A binder at this site on an HTH cro/C1-type domain-containing protein has to cover scattered nonpolar side chains while accommodating the acidic and basic ones around them. The surface is built from helices and their connecting loops, and every charge taken out of water there carries a cost. All structures and outcomes below were computed, and none was measured at the bench.

The target sequence: MKNRLEALRKERGLKQEDLAKALEVSRQTIGSLENGRYNPSIQLAFRIARYFEMPIEDIFIYEEEEK

The starting nanobody: QLQLVESGGGLVQPGGSLRLSCEASGFTYSRLSTYWYRQAPGKQRELVAFITRDDTIFYADSVKGRFTISRDNAKNTVYLQMNSLRPEDTAIYYCAKFVYEYGRTVPYWGKGTPVTVSS

Predicted structure:
């Protein structure tokens, strides 16, 4: 799933470890989310959206490109 | 008219304390996350601390245990209490908020408040 997580993190000058601490997840989890290999749980997606203070759908981009 | 104003900087001896304030005006939601950064001469700006609207708090390793961030929503103000100050804490301190509007994040920065810790 495409997402804006890396860009949003970098805009704030955060290292992956800094964001991981804020979200109470591992740095490895942040890396996997940012590269799109891994979709967050719905609870984690809500926590990410609350952290960035923006809608979930503007962070995690759901596209049905194959239609 | 969205503004962030830092205050409380100054000259202090090592081991001393200062309290910085970041007063917000013109923001619809004064509880938006607030970030503190600092920049020493010739160095890159670095993150010091932040507090989210849900009161999640972060401190950089270099200041953990010495600095405390807090918020007073009635005054639309975020504070950075700096204790046990060291010469390496000398920098201009900036507060910032990141506001999501019209599909993008817009950064708002204060003008900065200088802090000098001299031996």
């Amino acid at each position: 799933m495409k997402n804006r997580l890396e860009a949003l993190r970098k805009e704030r000058g955060l290292k992956q470890e800094d964001l991981a601490k804020a979200l109470e997840v591992s740095r490895q989890t942040i890396g996997s989310l940012e590269n799109g290999r891994y979709n967050p749980s719905i609870q984690l997606a809500f926590r990410i959206a609350r952290y960035f203070e923006m809608p979930i759908e503007d962070i995690f981009i759901y596209e049905e490109e194959e239609k | 008219q969205l503004q962030l104003v830092e205050s409380g900087g100054g000259l202090v001896q090592p081991g001393g304390s200062l309290r910085l304030s970041c007063e917000a005006s013109g923001f619809t939601y004064s509880r938006l996350s607030t970030y503190w950064y600092r920049q020493a001469p010739g160095k890159q700006r670095e993150l010091v601390a932040f507090i989210t609207r849900d009161d999640t708090i972060f401190y950089a390793d270099s200041v953990k245990g010495r600095f405390t961030i807090s918020r007073d929503n009635a005054k639309n103000t975020v504070y950075l209490q700096m204790n046990s100050l060291r010469p390496e804490d000398t920098a201009i301190y900036y507060c910032a908020k990141f506001v999501y509007e019209y599909g993008r994040t817009v950064p708002y920065w204060g003008k900065g408040t200088p802090v000098t810790v001299s031996s």

Residues are numbered sequentially along each chain, not by an antibody scheme.

## Trial 1: T56R

The binder's Thr56, in CDR2, only grazed the target's Ala22. Swapping it for arginine was predicted to be harmless but no help, and the start remained the running best. Arg56 hydrogen-bonded to the backbone of Ala22, while the salt bridge from binder Asp61 to target Lys21 disappeared. The gain and the loss may have cancelled.

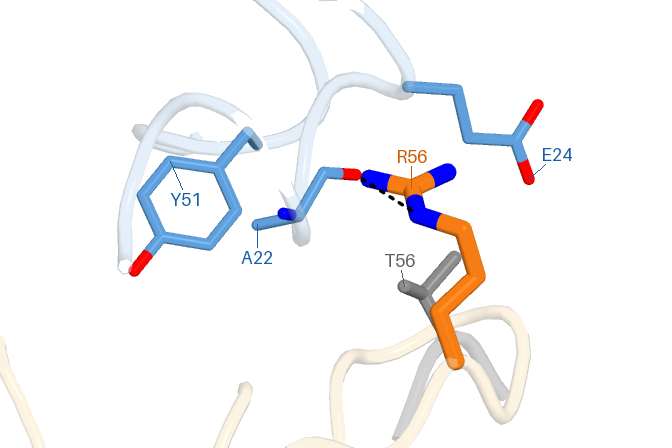
T56R with target Ala22, Glu24 and Tyr51, showing the old side chain in gray, the new one in orange and the target's residues in blue. The close-ups each come from a single predicted structure, whose polar contacts are dashed; the text follows the consensus of the predictions, so the two can differ.

## Trial 2: Y35D

In CDR1, Tyr35 lay against the target's Arg12 and hydrogen-bonded to both Arg12 and Tyr51. Aspartate here was predicted to be harmful and was not kept. The complex could not be modelled with confidence, so there were no new contacts to interpret. Presumably a short carboxylate could replace neither the ring's surface nor the hydroxyl's reach.

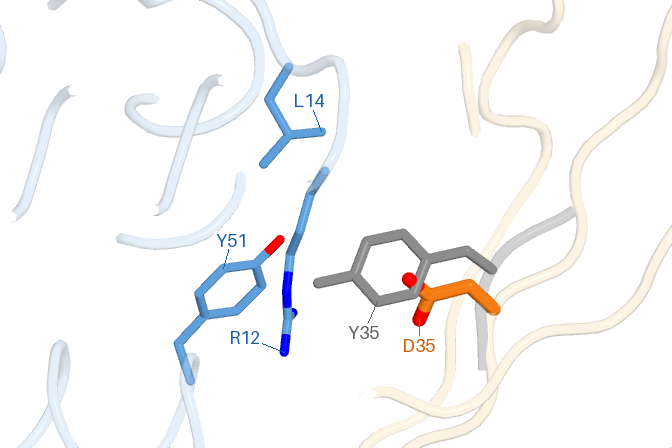
Y35D with target Arg12, Leu14 and Tyr51.

## Trial 3: R31F

This swap put phenylalanine in place of CDR1's Arg31, which had only a glancing contact with target Glu53. The predicted effect was neutral, and arginine stayed. Phe31 found no stable partner on the target, suggesting that the position lay at the fringe of the interface.

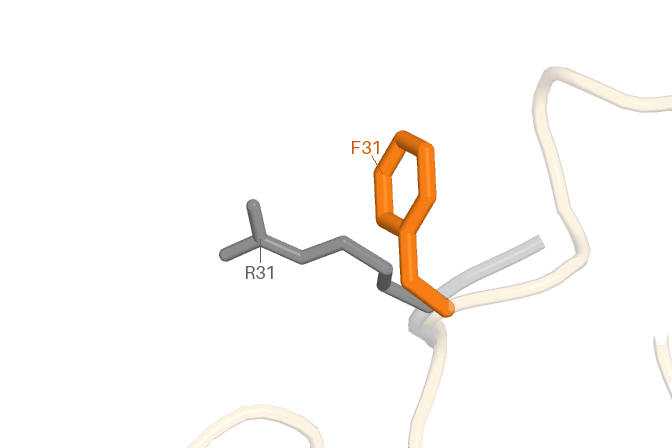
R31F, with no target residue near enough to be drawn.

## Trial 4: T56I

The binder's Thr56, just brushing target Ala22, was next replaced by isoleucine. This was predicted to be helpful, and the variant became the running best. Ile56 settled against Ala22, and binder Asp54 came into close contact with its salt-bridge partner, target Arg50. Isoleucine keeps threonine's branched shape but trades the hydroxyl for hydrocarbon, which probably suited the alanine methyl better.

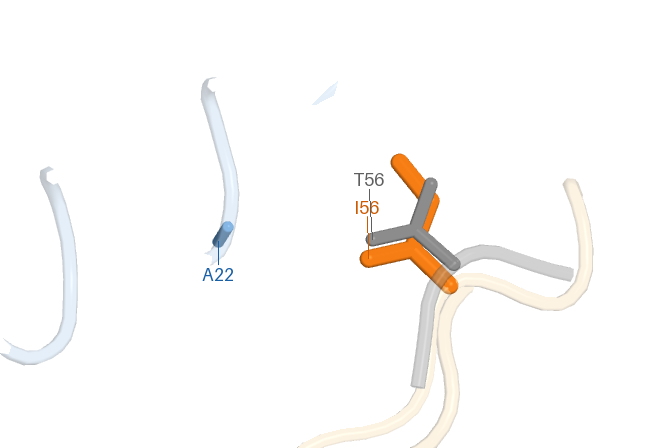
T56I beside target Ala22.

## Trial 5: F58V

Phe58 of CDR2 rested on the target's Asp18. Cutting it down to valine was predicted to be very helpful, and Val58 joined Ile56 in the running best. The smaller residue touched target Lys21 and Ala22 as well as Asp18. Binder Ile56 now reached target Glu24, and binder Arg53 lay against target Arg50 despite their like charges, while binder Ser33 lost its hydrogen bonds to target Glu53. Changes this widespread suggest that the ring had kept CDR2 from seating closely.

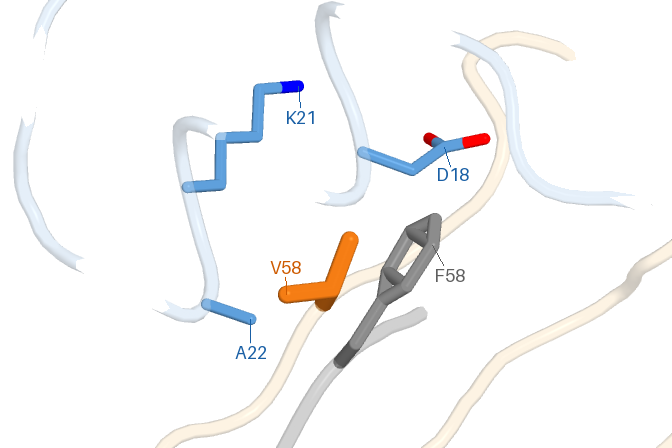
F58V with target Asp18, Lys21 and Ala22.

## Trial 6: Y35E

In the running best, the binder's Tyr35 leaned on target Arg12 and hydrogen-bonded to target Tyr51. The prediction for glutamate was strongly harmful, so tyrosine was retained. Glu35 did form a salt bridge with Arg12, but the ring contact and the bond to Tyr51 were gone. Both acids had now fared poorly, probably because charge pairing could not repay the loss of the ring and the cost of dehydrating a carboxylate.

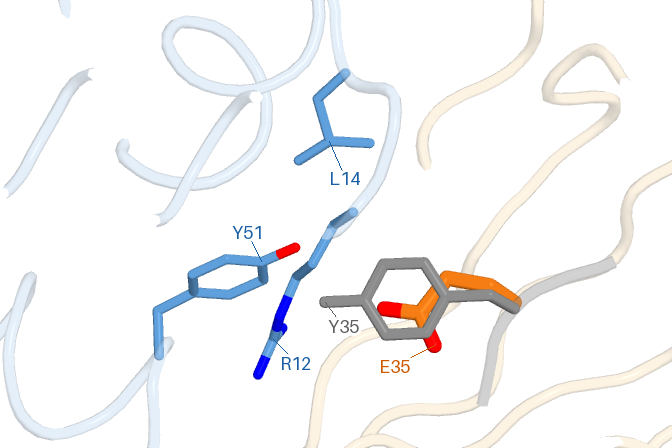
Y35E with target Arg12, Leu14 and Tyr51.

## Trial 7: Y100A

CDR3's Tyr100 covered the target's Met54, Pro55 and Asp58, with a hydrogen bond to the aspartate. Trimming it to alanine was predicted to be harmful, and the swap was dropped. Ala100 reached only Met54. A new backbone hydrogen bond from binder Gly103 to target Arg4 apparently did not make up for the uncovered surface and the lost bond to Asp58.

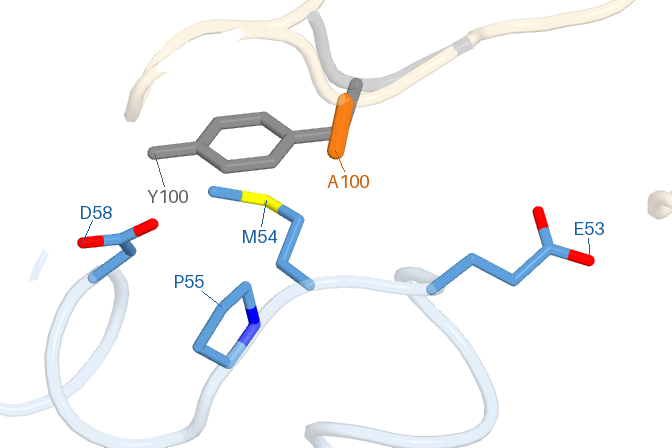
Y100A with target Glu53, Met54, Pro55 and Asp58.

## Trial 8: T105Y

Thr105, also in CDR3, skimmed the target's Leu8, Glu11, Arg12 and Met54. A tyrosine there was predicted to be very harmful and was not carried forward. Yet Tyr105 pressed against target Leu8, Arg12, Phe52 and Met54, and hydrogen-bonded to Arg12 and the Phe52 backbone. These contacts do not explain the result, although strain from fitting in the larger ring is one possibility.

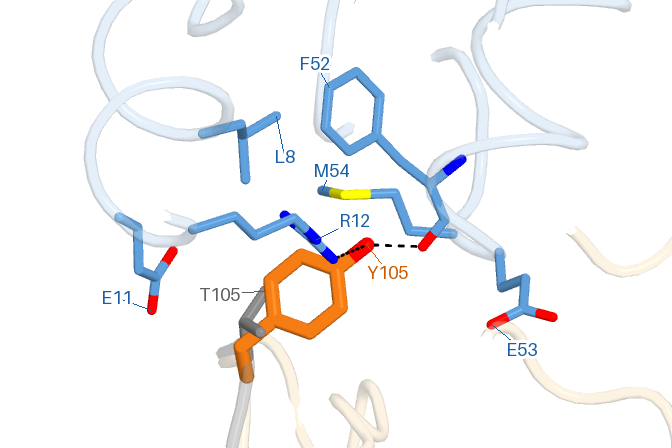
T105Y among target Leu8, Glu11, Arg12, Phe52, Glu53 and Met54.

## Trial 9: T52N

In CDR2, Thr52 sat against the target's Tyr51. Exchanging it for asparagine was predicted to do considerable harm, and the running best stood. Asn52 hardly met Tyr51, and binder Ile56 came away from target Glu24. Binder Ser33 regained its backbone hydrogen bond to target Glu53, and binder Asp61 its salt bridge with target Lys21. The polar amide was probably a poor substitute for threonine's compact, methyl-bearing shape beside the ring.

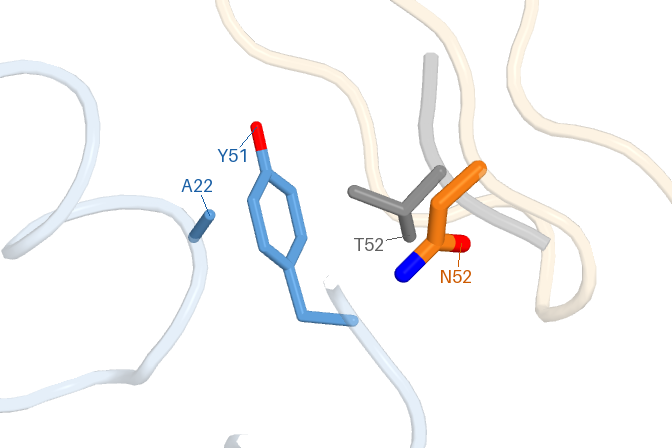
T52N with target Ala22 and Tyr51.

## Trial 10: V58L

The binder's Val58, nestled among target Asp18, Lys21 and Ala22, was lengthened to leucine. The swap was predicted to be very harmful, so valine stayed. Leu58 kept Asp18 and Lys21 but missed Ala22. Binder Leu47, Arg53 and Ile56 lost their close contacts with target Leu14, Arg50 and Glu24, respectively, while the backbone bond from binder Ser33 to target Glu53 returned. This partly reversed the changes seen with F58V, suggesting that leucine, like phenylalanine, was too bulky for close seating.

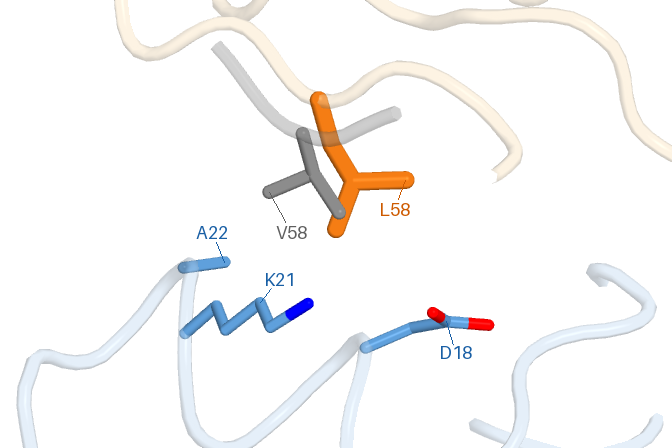
V58L with target Asp18, Lys21 and Ala22.

## Trial 11: T52L

Leucine was then tried in place of the binder's Thr52, the neighbour of target Tyr51. It was predicted to be strongly harmful and was set aside. Leu52 still lay against Tyr51, but binder Arg53 lost its packing with target Arg50, binder Asp54 lost its salt bridge to that residue, and binder Ile56 left target Ala22. Polar links from binder Ser33 and Asp61 to target Glu53 and Lys21 reappeared. With polar and nonpolar replacements both costly, threonine's small, branched shape seemed to be what mattered.

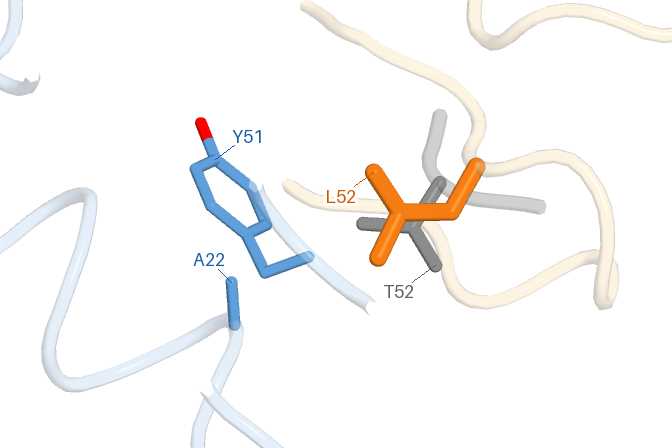
T52L with target Ala22 and Tyr51.

## Trial 12: R31N

The binder's Arg31, still in marginal contact with target Glu53, became asparagine. This was predicted to be harmless, with no gain to warrant keeping it. Like phenylalanine before it, Asn31 made no lasting contact with the target, consistent with a side chain that contributed little.

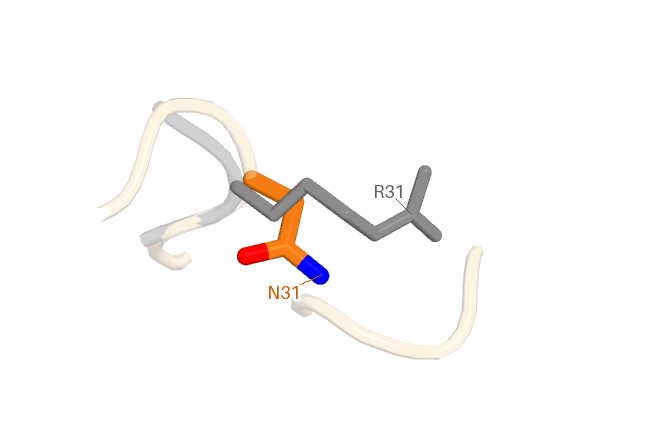
R31N, with no target residue close enough to appear.

## Trial 13: L32K

Next door in CDR1, Leu32 rested against target Glu53. Lysine made no appreciable difference to the prediction, and the running best was unchanged. Lys32 preserved the contact and added a salt bridge with Glu53. Such pairs often yield little where water competes for both charges, which may have been the case here.

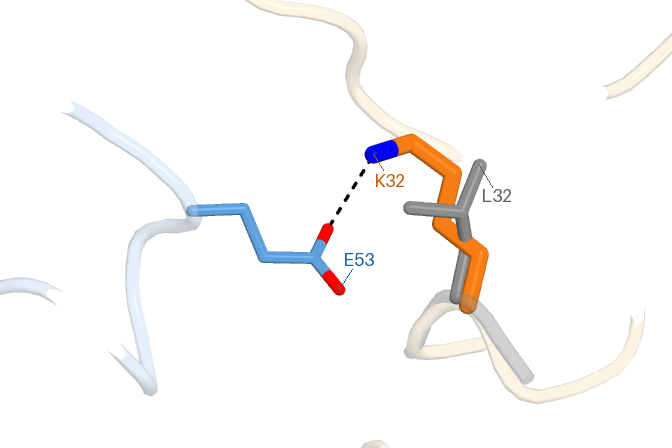
L32K beside target Glu53.

## Trial 14: I56W

The binder's Ile56 spanned the target's Ala22 and Glu24. Enlarging it to tryptophan was predicted to be very harmful, and isoleucine was kept. Trp56 held on to Glu24 but not Ala22, and binder Arg53 slipped off target Arg50, though binder Asp61 again paired with target Lys21. The indole was probably too large to fit against the alanine as isoleucine had.

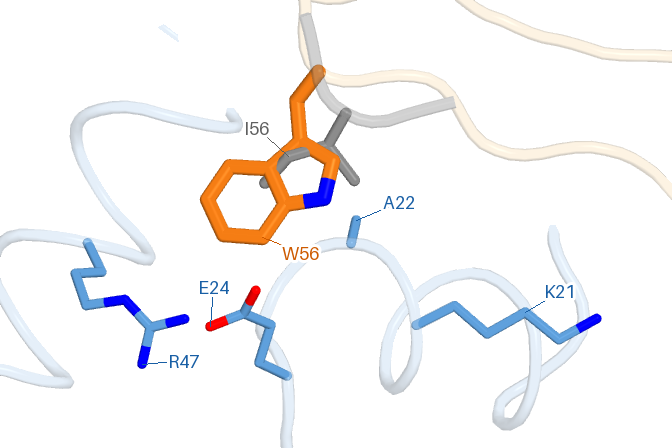
I56W with target Lys21, Ala22, Glu24 and Arg47.

## Trial 15: F98W

Phe98 of CDR3 lay against the target's Arg12. Tryptophan in its place was predicted to be harmless but no improvement, so phenylalanine remained. Trp98 touched target Glu11 as well as Arg12, and backbone hydrogen bonds formed from binder Ser33 to target Glu53 and from binder Gly103 to target Arg4. Either ring seemed sufficient to cover the arginine, and it was unclear why the added contacts brought no gain.

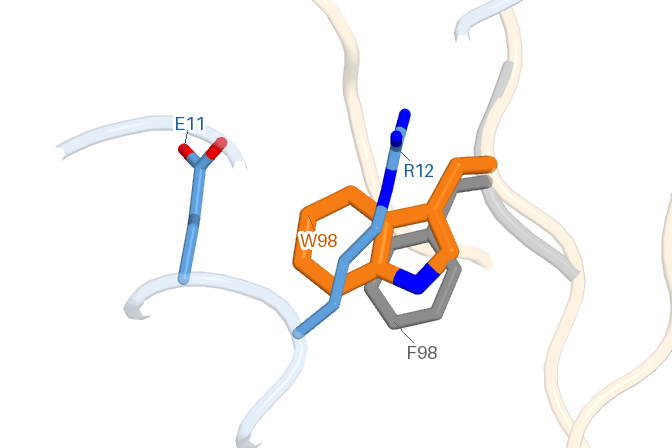
F98W with target Glu11 and Arg12.

## Trial 16: L32R

Arginine replaced the binder's Leu32, which leaned on target Glu53. The predicted outcome was neutral, and leucine stayed. Arg32 kept the contact and formed a salt bridge, just as lysine had, reinforcing the inference that charge pairing here offered little net benefit.

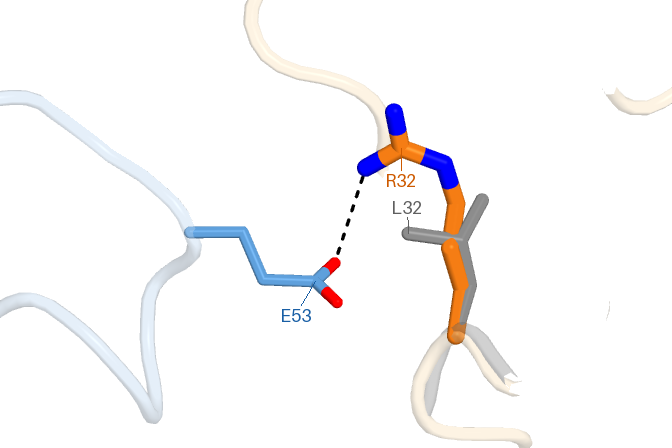
L32R beside target Glu53.

## The best design and what the target favors

The overall best carried T56I+F58V. It ranked far above the start in predicted binding, and its interface was modelled with confidence.

Its sequence: QLQLVESGGGLVQPGGSLRLSCEASGFTYSRLSTYWYRQAPGKQRELVAFITRDDIIVYADSVKGRFTISRDNAKNTVYLQMNSLRPEDTAIYYCAKFVYEYGRTVPYWGKGTPVTVSS

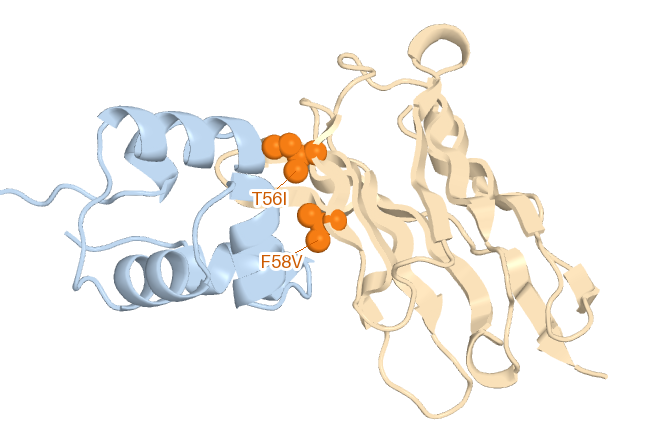
The whole final complex, with the target in pale blue, the binder in pale orange and the side chains changed by T56I+F58V as orange spheres.

The predictions favored compact, beta-branched side chains in CDR2: Thr52 against target Tyr51, Ile56 across target Ala22 and Glu24, and Val58 among target Asp18, Lys21 and Ala22. Around them, binder Phe50 covered target Leu14, Ala22 and Tyr51, and binder Asp54 paired with target Arg50, though neither position was varied.

Elsewhere they favored keeping the binder's aromatic residues: Tyr35 against target Arg12 and Tyr51, and Tyr100 over target Met54, Pro55 and Asp58. Arg12 was also flanked by the binder's untested Tyr37 and by position 98, where phenylalanine and tryptophan served about equally. Binder positions 31 and 32 tolerated the swaps tried without benefiting.

On the binder, the predictions argued against larger side chains at 52 and 58, tryptophan at 56, tyrosine at 105, an acid at 35 and truncation at 100. They favored a close fit of shapes, and an added salt bridge or hydrogen bond was no reliable sign of a better design.